How can a helical minibinder grip a surface where greasy strand side chains lie beside charged groups and polar loops? This site on human Mucin-6 (MUC6) poses that problem: burying hydrocarbon is favorable, but polar groups stripped of water need new partners. All structures and binding outcomes here are predicted, not measured.

Target sequence: GHCSLEGGSFVTTFDARPYRFHGTCTYILLQSPQLPEDGALMAVYDKSGVSHSETSLVAVVYLSRQDKIVISQDEVVTNNGEAKWLPYKTRNITVFRQTSTHLQMATSFGLELVVQLRPIFQAYVTVGPQFRGQTRGLCGNFNGDTTDDFTTSMGIAEGTASLFVDSWRAGNCPAALERETDPCS

Starting binder: GSEELFERAKELIDRAIEAARRGDFEEAKRLLDEAFKLIEEAARRGLDEELIEALRWAAKLVREGIEAGNPKLIRVAKWLLMVVWWEVDRR

Each step makes substitutions in the template, the best binder so far. The starting binder has no reliable placement on the target.

## Step 1: Positions 85 and 89

What does Trp85Tyr+Asp89Lys do in helix 4, where neither original residue has assignable contacts?

Result: Predicted binding is unchanged and remains poor. Even with a smaller ring and a reversed charge, placement is uncertain, and the template stays.

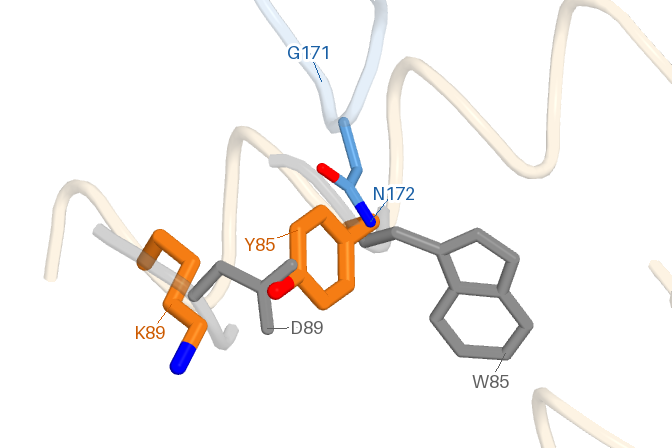
Trp85Tyr+Asp89Lys, with old side chains gray, new ones orange, and target Gly171 and Asn172 blue. Each close-up shows one of several predicted models, with close polar atoms joined by dashes; some don't hold up in repeat predictions, and the text doesn't count them.

## Step 2: Position 86

Does Trp86Phe, shrinking another helix 4 ring without defined partners, make a difference?

Result: Again, predicted binding is unchanged. The binder still lacks a dependable orientation, so the substitution is dropped.

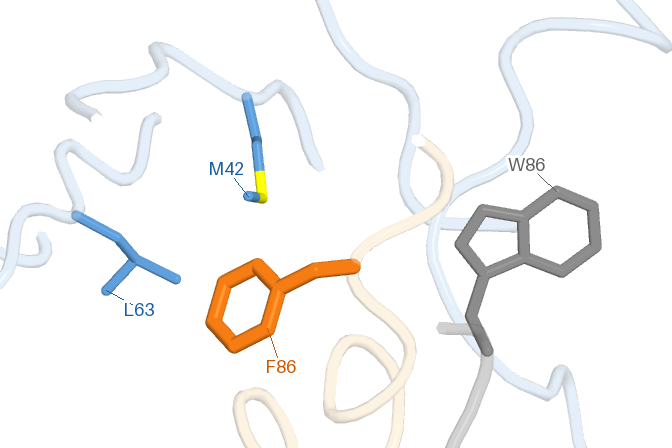
Trp86Phe with target Met42 and Leu63, the old binder overlaid on the new pose.

## Step 3: Positions 82 and 83

What follows from Met82Thr+Val83Ile, at two more helix 4 residues whose contacts are unresolved?

Result: The pair is predicted to stabilize the complex greatly, and this design becomes the template. Binder Ile83 nestles against target Thr26, Met42, Val61 and Leu63, while Thr82 grazes target Ala170 and Gly171. Hydrophobic packing or removal of the long methionine could be responsible; this step cannot separate them.

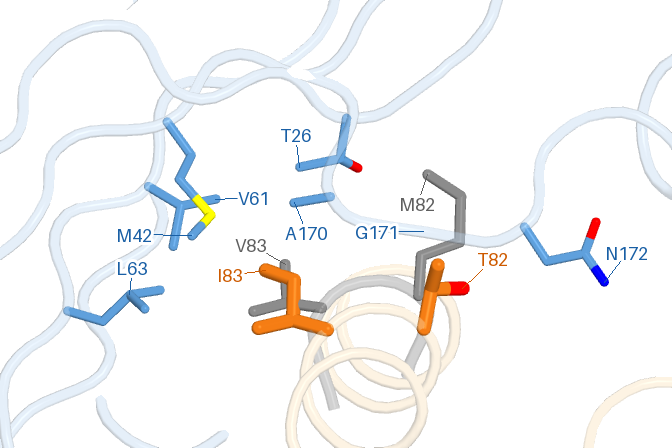
Met82Thr+Val83Ile with target Thr26, Met42, Val61, Leu63, Ala170 and Gly171.

## Step 4: Positions 72 and 86

In helix 4, Lys72 rests against target Asp74 and Val76, and Trp86 against target Ile28, Met42, Ala170 and Gly171. How does Lys72Phe+Trp86Met fare?

Result: It is predicted to weaken binding sharply and is discarded. Reliable placement disappears, perhaps because the binder loses a positive charge beside an aspartate, a broad ring over a hydrophobic patch, or both.

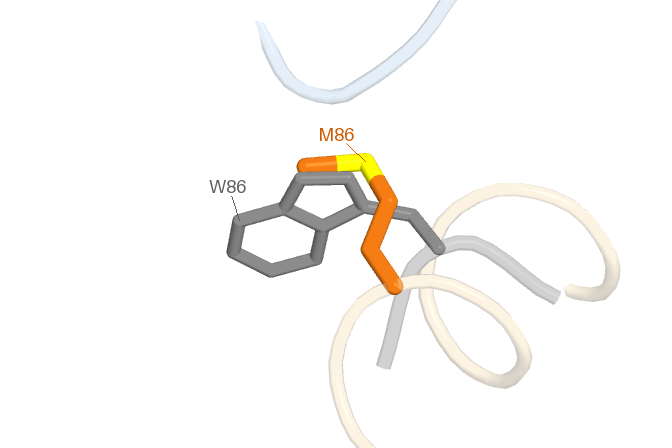
Trp86Met, with the old binder overlaid on the new pose and no target residue near enough to draw.

## Step 5: Positions 57, 82 and 83

Trp57 in helix 3 lies against target Lys68 and Asn80, Thr82 skims the target's Ala170 loop, and Ile83 covers the patch around target Met42. What does Trp57Tyr+Thr82Gln+Ile83Val bring?

Result: Predicted binding is improved, and all three enter the template. Tyr57 keeps both partners and adds a hydrogen bond to target Asn80. Gln82 hydrogen-bonds to the backbone of target Asn172, and Val83 meets target Met42, Leu63 and Lys68. The new polar bonds plausibly explain the gain. Valine is also the starting residue at 83, so isoleucine is not essential.

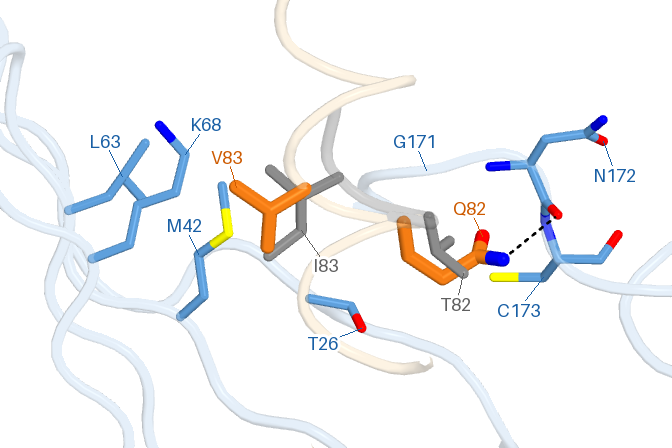
Thr82Gln+Ile83Val with target Thr26, Met42, Leu63, Lys68 and Asn172.

## Step 6: Positions 37 and 77

Neither Lys37 in helix 2 nor Ala77 in helix 4 consistently touches the target. Does Lys37Glu+Ala77Val matter?

Result: Predicted binding is essentially unchanged, and the template stands. Both new residues stay off the interface. Elsewhere, binder Glu64 escapes the like charge of target Glu82, while binder Trp79 loses contact with target Val70, effects that may cancel.

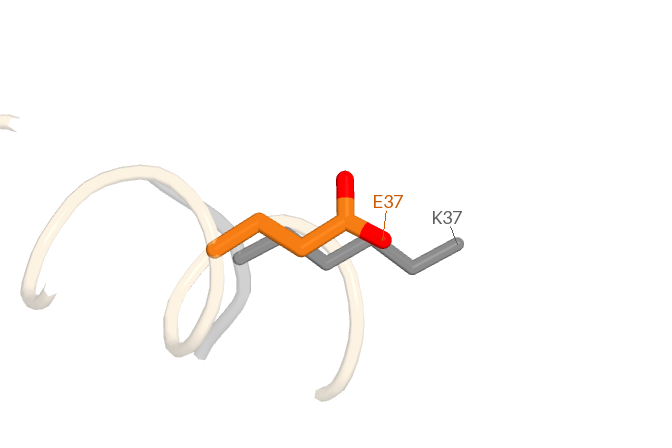
Lys37Glu, with no target residue within drawing distance.

## Step 7: Positions 73 and 82

Leu73 in helix 4 brushes target Val76, Thr78, Gly81 and Ala83, and Gln82 bonds to the target's Asn172 backbone. What happens with Leu73Trp+Gln82Met?

Result: This combination is expected to reduce affinity severely and is not kept. The binder can no longer be placed with confidence. Tryptophan may be too bulky here, and methionine cannot replace glutamine's hydrogen bond.

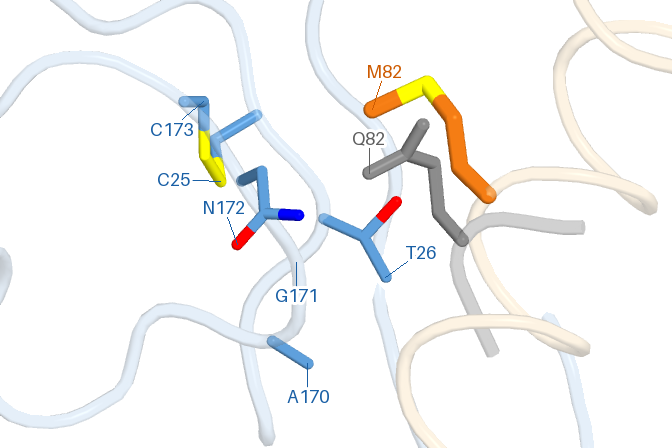
Gln82Met with target Cys25, Thr26, Ala170, Asn172 and Cys173.

## Step 8: Positions 80 and 82

What about Leu80Phe+Gln82Met, replacing the same hydrogen-bonded glutamine and a helix 4 leucine seated against target Lys68 and Val70?

Result: The change is predicted to destabilize the complex greatly, so the template remains. No trustworthy arrangement emerges. The rigid ring may fit poorly, but Met82, shared with step 7, is also a suspect.

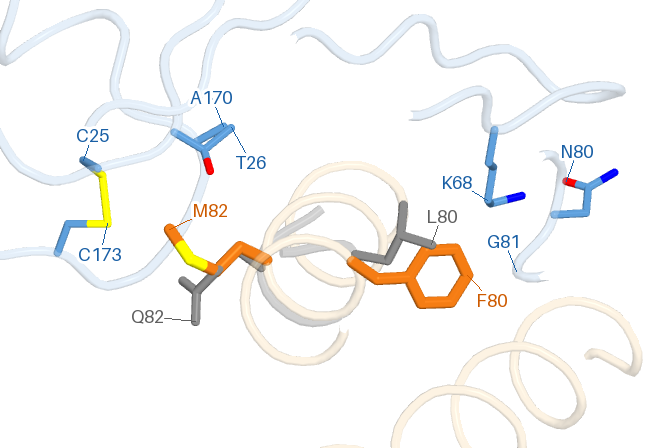
Leu80Phe+Gln82Met with target Thr26, Lys68, Asn80 and Ala170.

## Step 9: Positions 57, 82 and 87

Binder Tyr57 and Gln82 hydrogen-bond to target Asn80 and Asn172, respectively. Glu87 in helix 4 leans on target Leu63 and forms a salt bridge with Lys68. How does Tyr57Gln+Gln82Asn+Glu87Ser compare?

Result: The trio is predicted to impair binding and is set aside. Gln57, Asn82 and Ser87 merely graze target Lys68, Ala170 and Leu63, respectively, and binder Val83 loses its Lys68 contact. The smaller side chains probably cannot reach far enough to preserve the hydrogen bonds, and serine has no charge for the salt bridge.

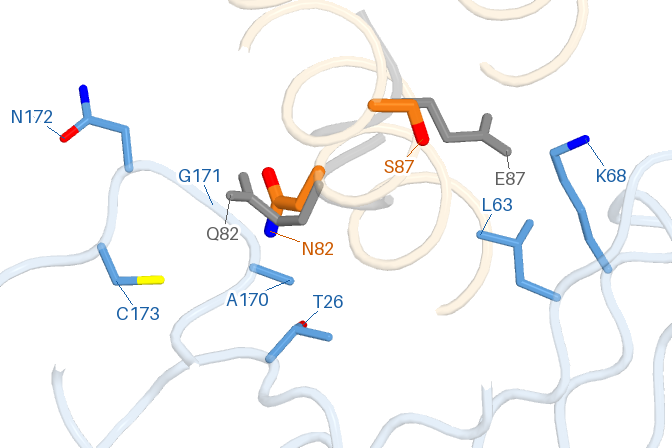
Gln82Asn+Glu87Ser with target Leu63, Lys68, Ala170 and Asn172.

## Step 10: Positions 82 and 86

With Gln82 bonded to target Asn172 and Trp86 covering target Ile28, Met42 and Ala170, what does Gln82Met+Trp86Phe do?

Result: Predicted binding is greatly reduced, and the template is retained. Phe86 keeps those three partners, whereas Met82 makes no hydrogen bond and only skims target Cys25, Thr26, Ala170 and Cys173. Every design with Met82 has fared poorly, which implicates it, although the smaller ring may contribute.

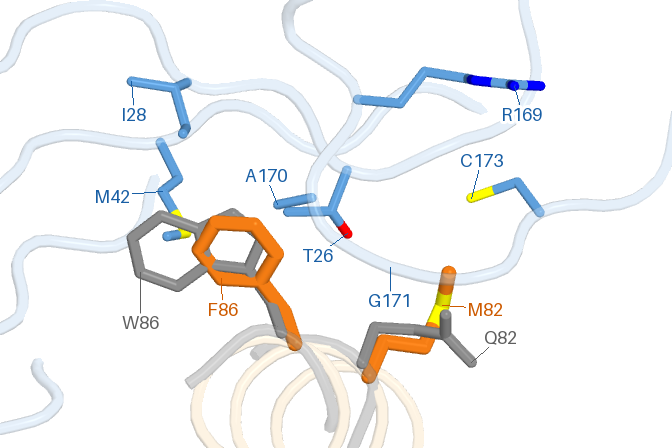
Gln82Met+Trp86Phe with target Thr26, Ile28, Met42, Ala170 and Cys173.

## Step 11: Positions 65 and 78

Gly65 in helix 3 and Lys78 in helix 4 lack lasting target contacts. Does Gly65Ala+Lys78Arg matter?

Result: It is expected to enhance affinity slightly, and both substitutions join the template. Neither new residue engages the target steadily, so contacts do not explain the gain. Alanine favors helices more than glycine does and might firm up the fold.

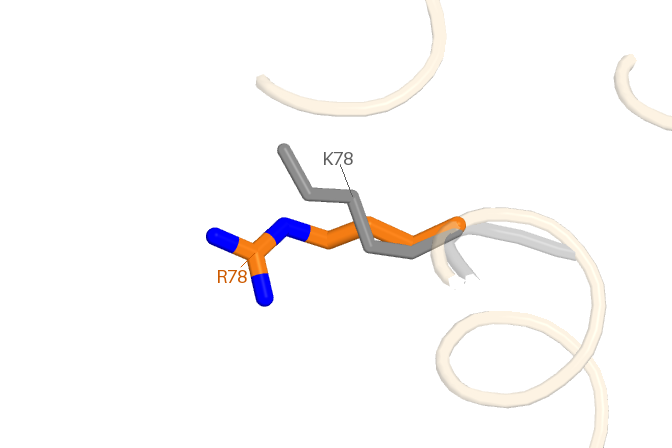
Lys78Arg, with no target residue close enough to show.

## Step 12: Position 75

Arg75 in helix 4 forms a salt bridge with target Asp74. What is the effect of Arg75His?

Result: Predicted binding is about the same, and arginine stays. His75 hydrogen-bonds to that aspartate, binder Leu73 settles against target Ala83, and binder Glu64 is no longer near target Glu82. Together these may offset the lost salt bridge.

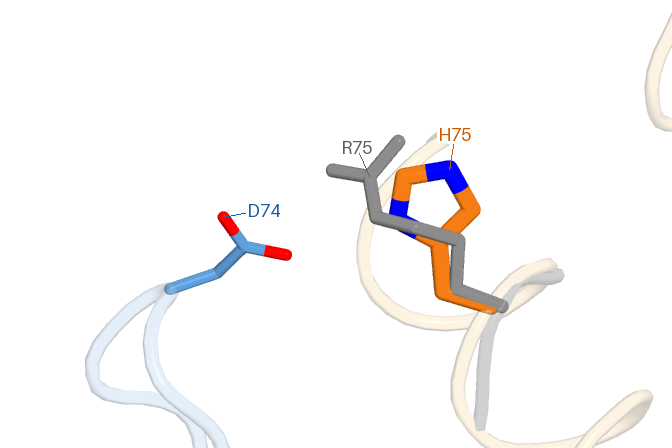
Arg75His with target Asp74.

## Step 13: Positions 54, 77 and 82

Ala54 in helix 3 and Ala77 have no regular target partners, and in this template Gln82 only brushes target Thr26, Ala170, Gly171 and Asn172. How does Ala54Glu+Ala77Val+Gln82Val fare?

Result: It is predicted to weaken binding slightly and is not adopted. Glu54 and Val77 remain off the interface, while binder Val82, Val84 and Trp86 gain packing against target Pro174, Lys68 and Leu63, respectively. These added contacts leave the decline unexplained.

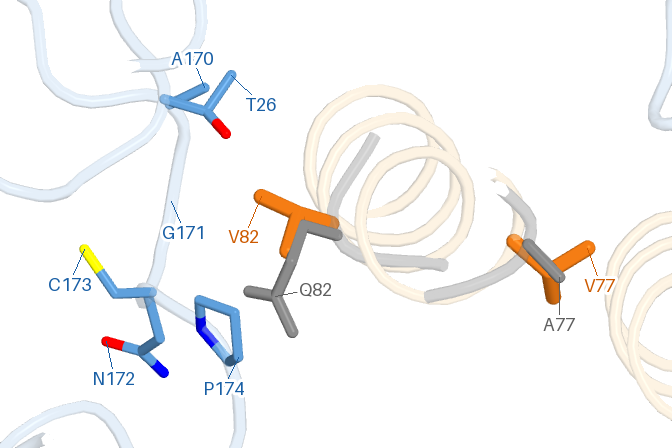
Ala77Val+Gln82Val with target Thr26, Ala170, Asn172 and Pro174.

## Step 14: Positions 77, 78 and 82

What does Ala77Val+Arg78Ala+Gln82Val do, replacing two residues without steady contacts and that lightly touching glutamine?

Result: Predicted binding is roughly unchanged, and the template holds. Val77 and Ala78 find no steady partners, Val82 grazes target Thr26 and Ala170, and Trp86 adds target Leu63. Glutamine therefore seems dispensable at 82 in this setting.

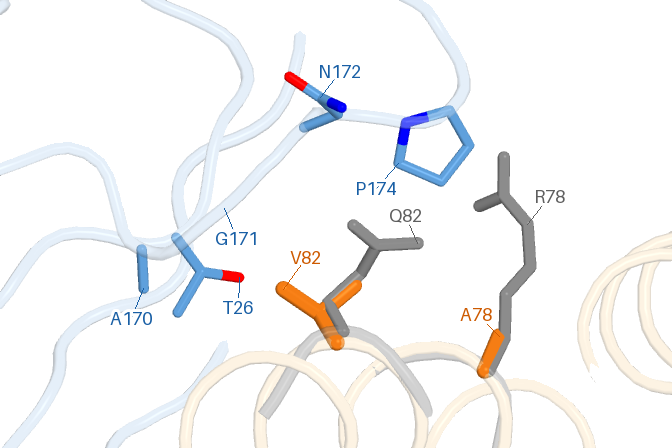
Arg78Ala+Gln82Val with target Thr26, Ala170, Asn172 and Pro174.

## What does this target want?

The best design comes from step 11: GSEELFERAKELIDRAIEAARRGDFEEAKRLLDEAFKLIEEAARRGLDEELIEALRYAAKLVREAIEAGNPKLIRVARWLLQVVWWEVDRR

Its net change, Trp57Tyr+Gly65Ala+Lys78Arg+Met82Gln, is predicted to strengthen binding greatly over the start, with a confidently modelled interface.

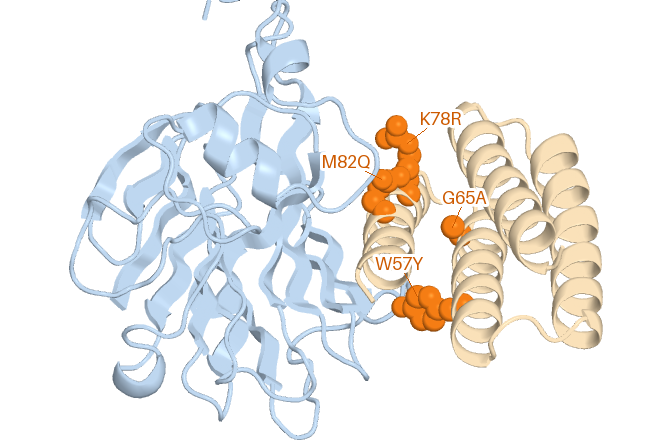
The final complex, with the target pale blue, the binder pale orange, and side chains that differ from the start as orange spheres.

The predictions favor a hydrophobic face on helix 4 laid across the target's strands. Binder Val76 and Leu80 meet target Val70, and Trp79 covers target Val44, Val58, Ala59 and Ser72. A branched valine or isoleucine at 83 and the broad Trp86 ring occupy the patch around target Met42.

Around this core, they favor complementary polar groups: binder Lys72 and Arg75 (or histidine at 75) beside target Asp74, Glu87 paired with target Lys68, and Tyr57 hydrogen-bonded to target Asn80. Binder position 82 accommodates glutamine, threonine or valine.

They disfavor methionine at 82, aromatics at 72, 73 or 80, smaller replacements for Trp86, and trimming Tyr57 or Glu87, although each warning rests on substitutions made in combination.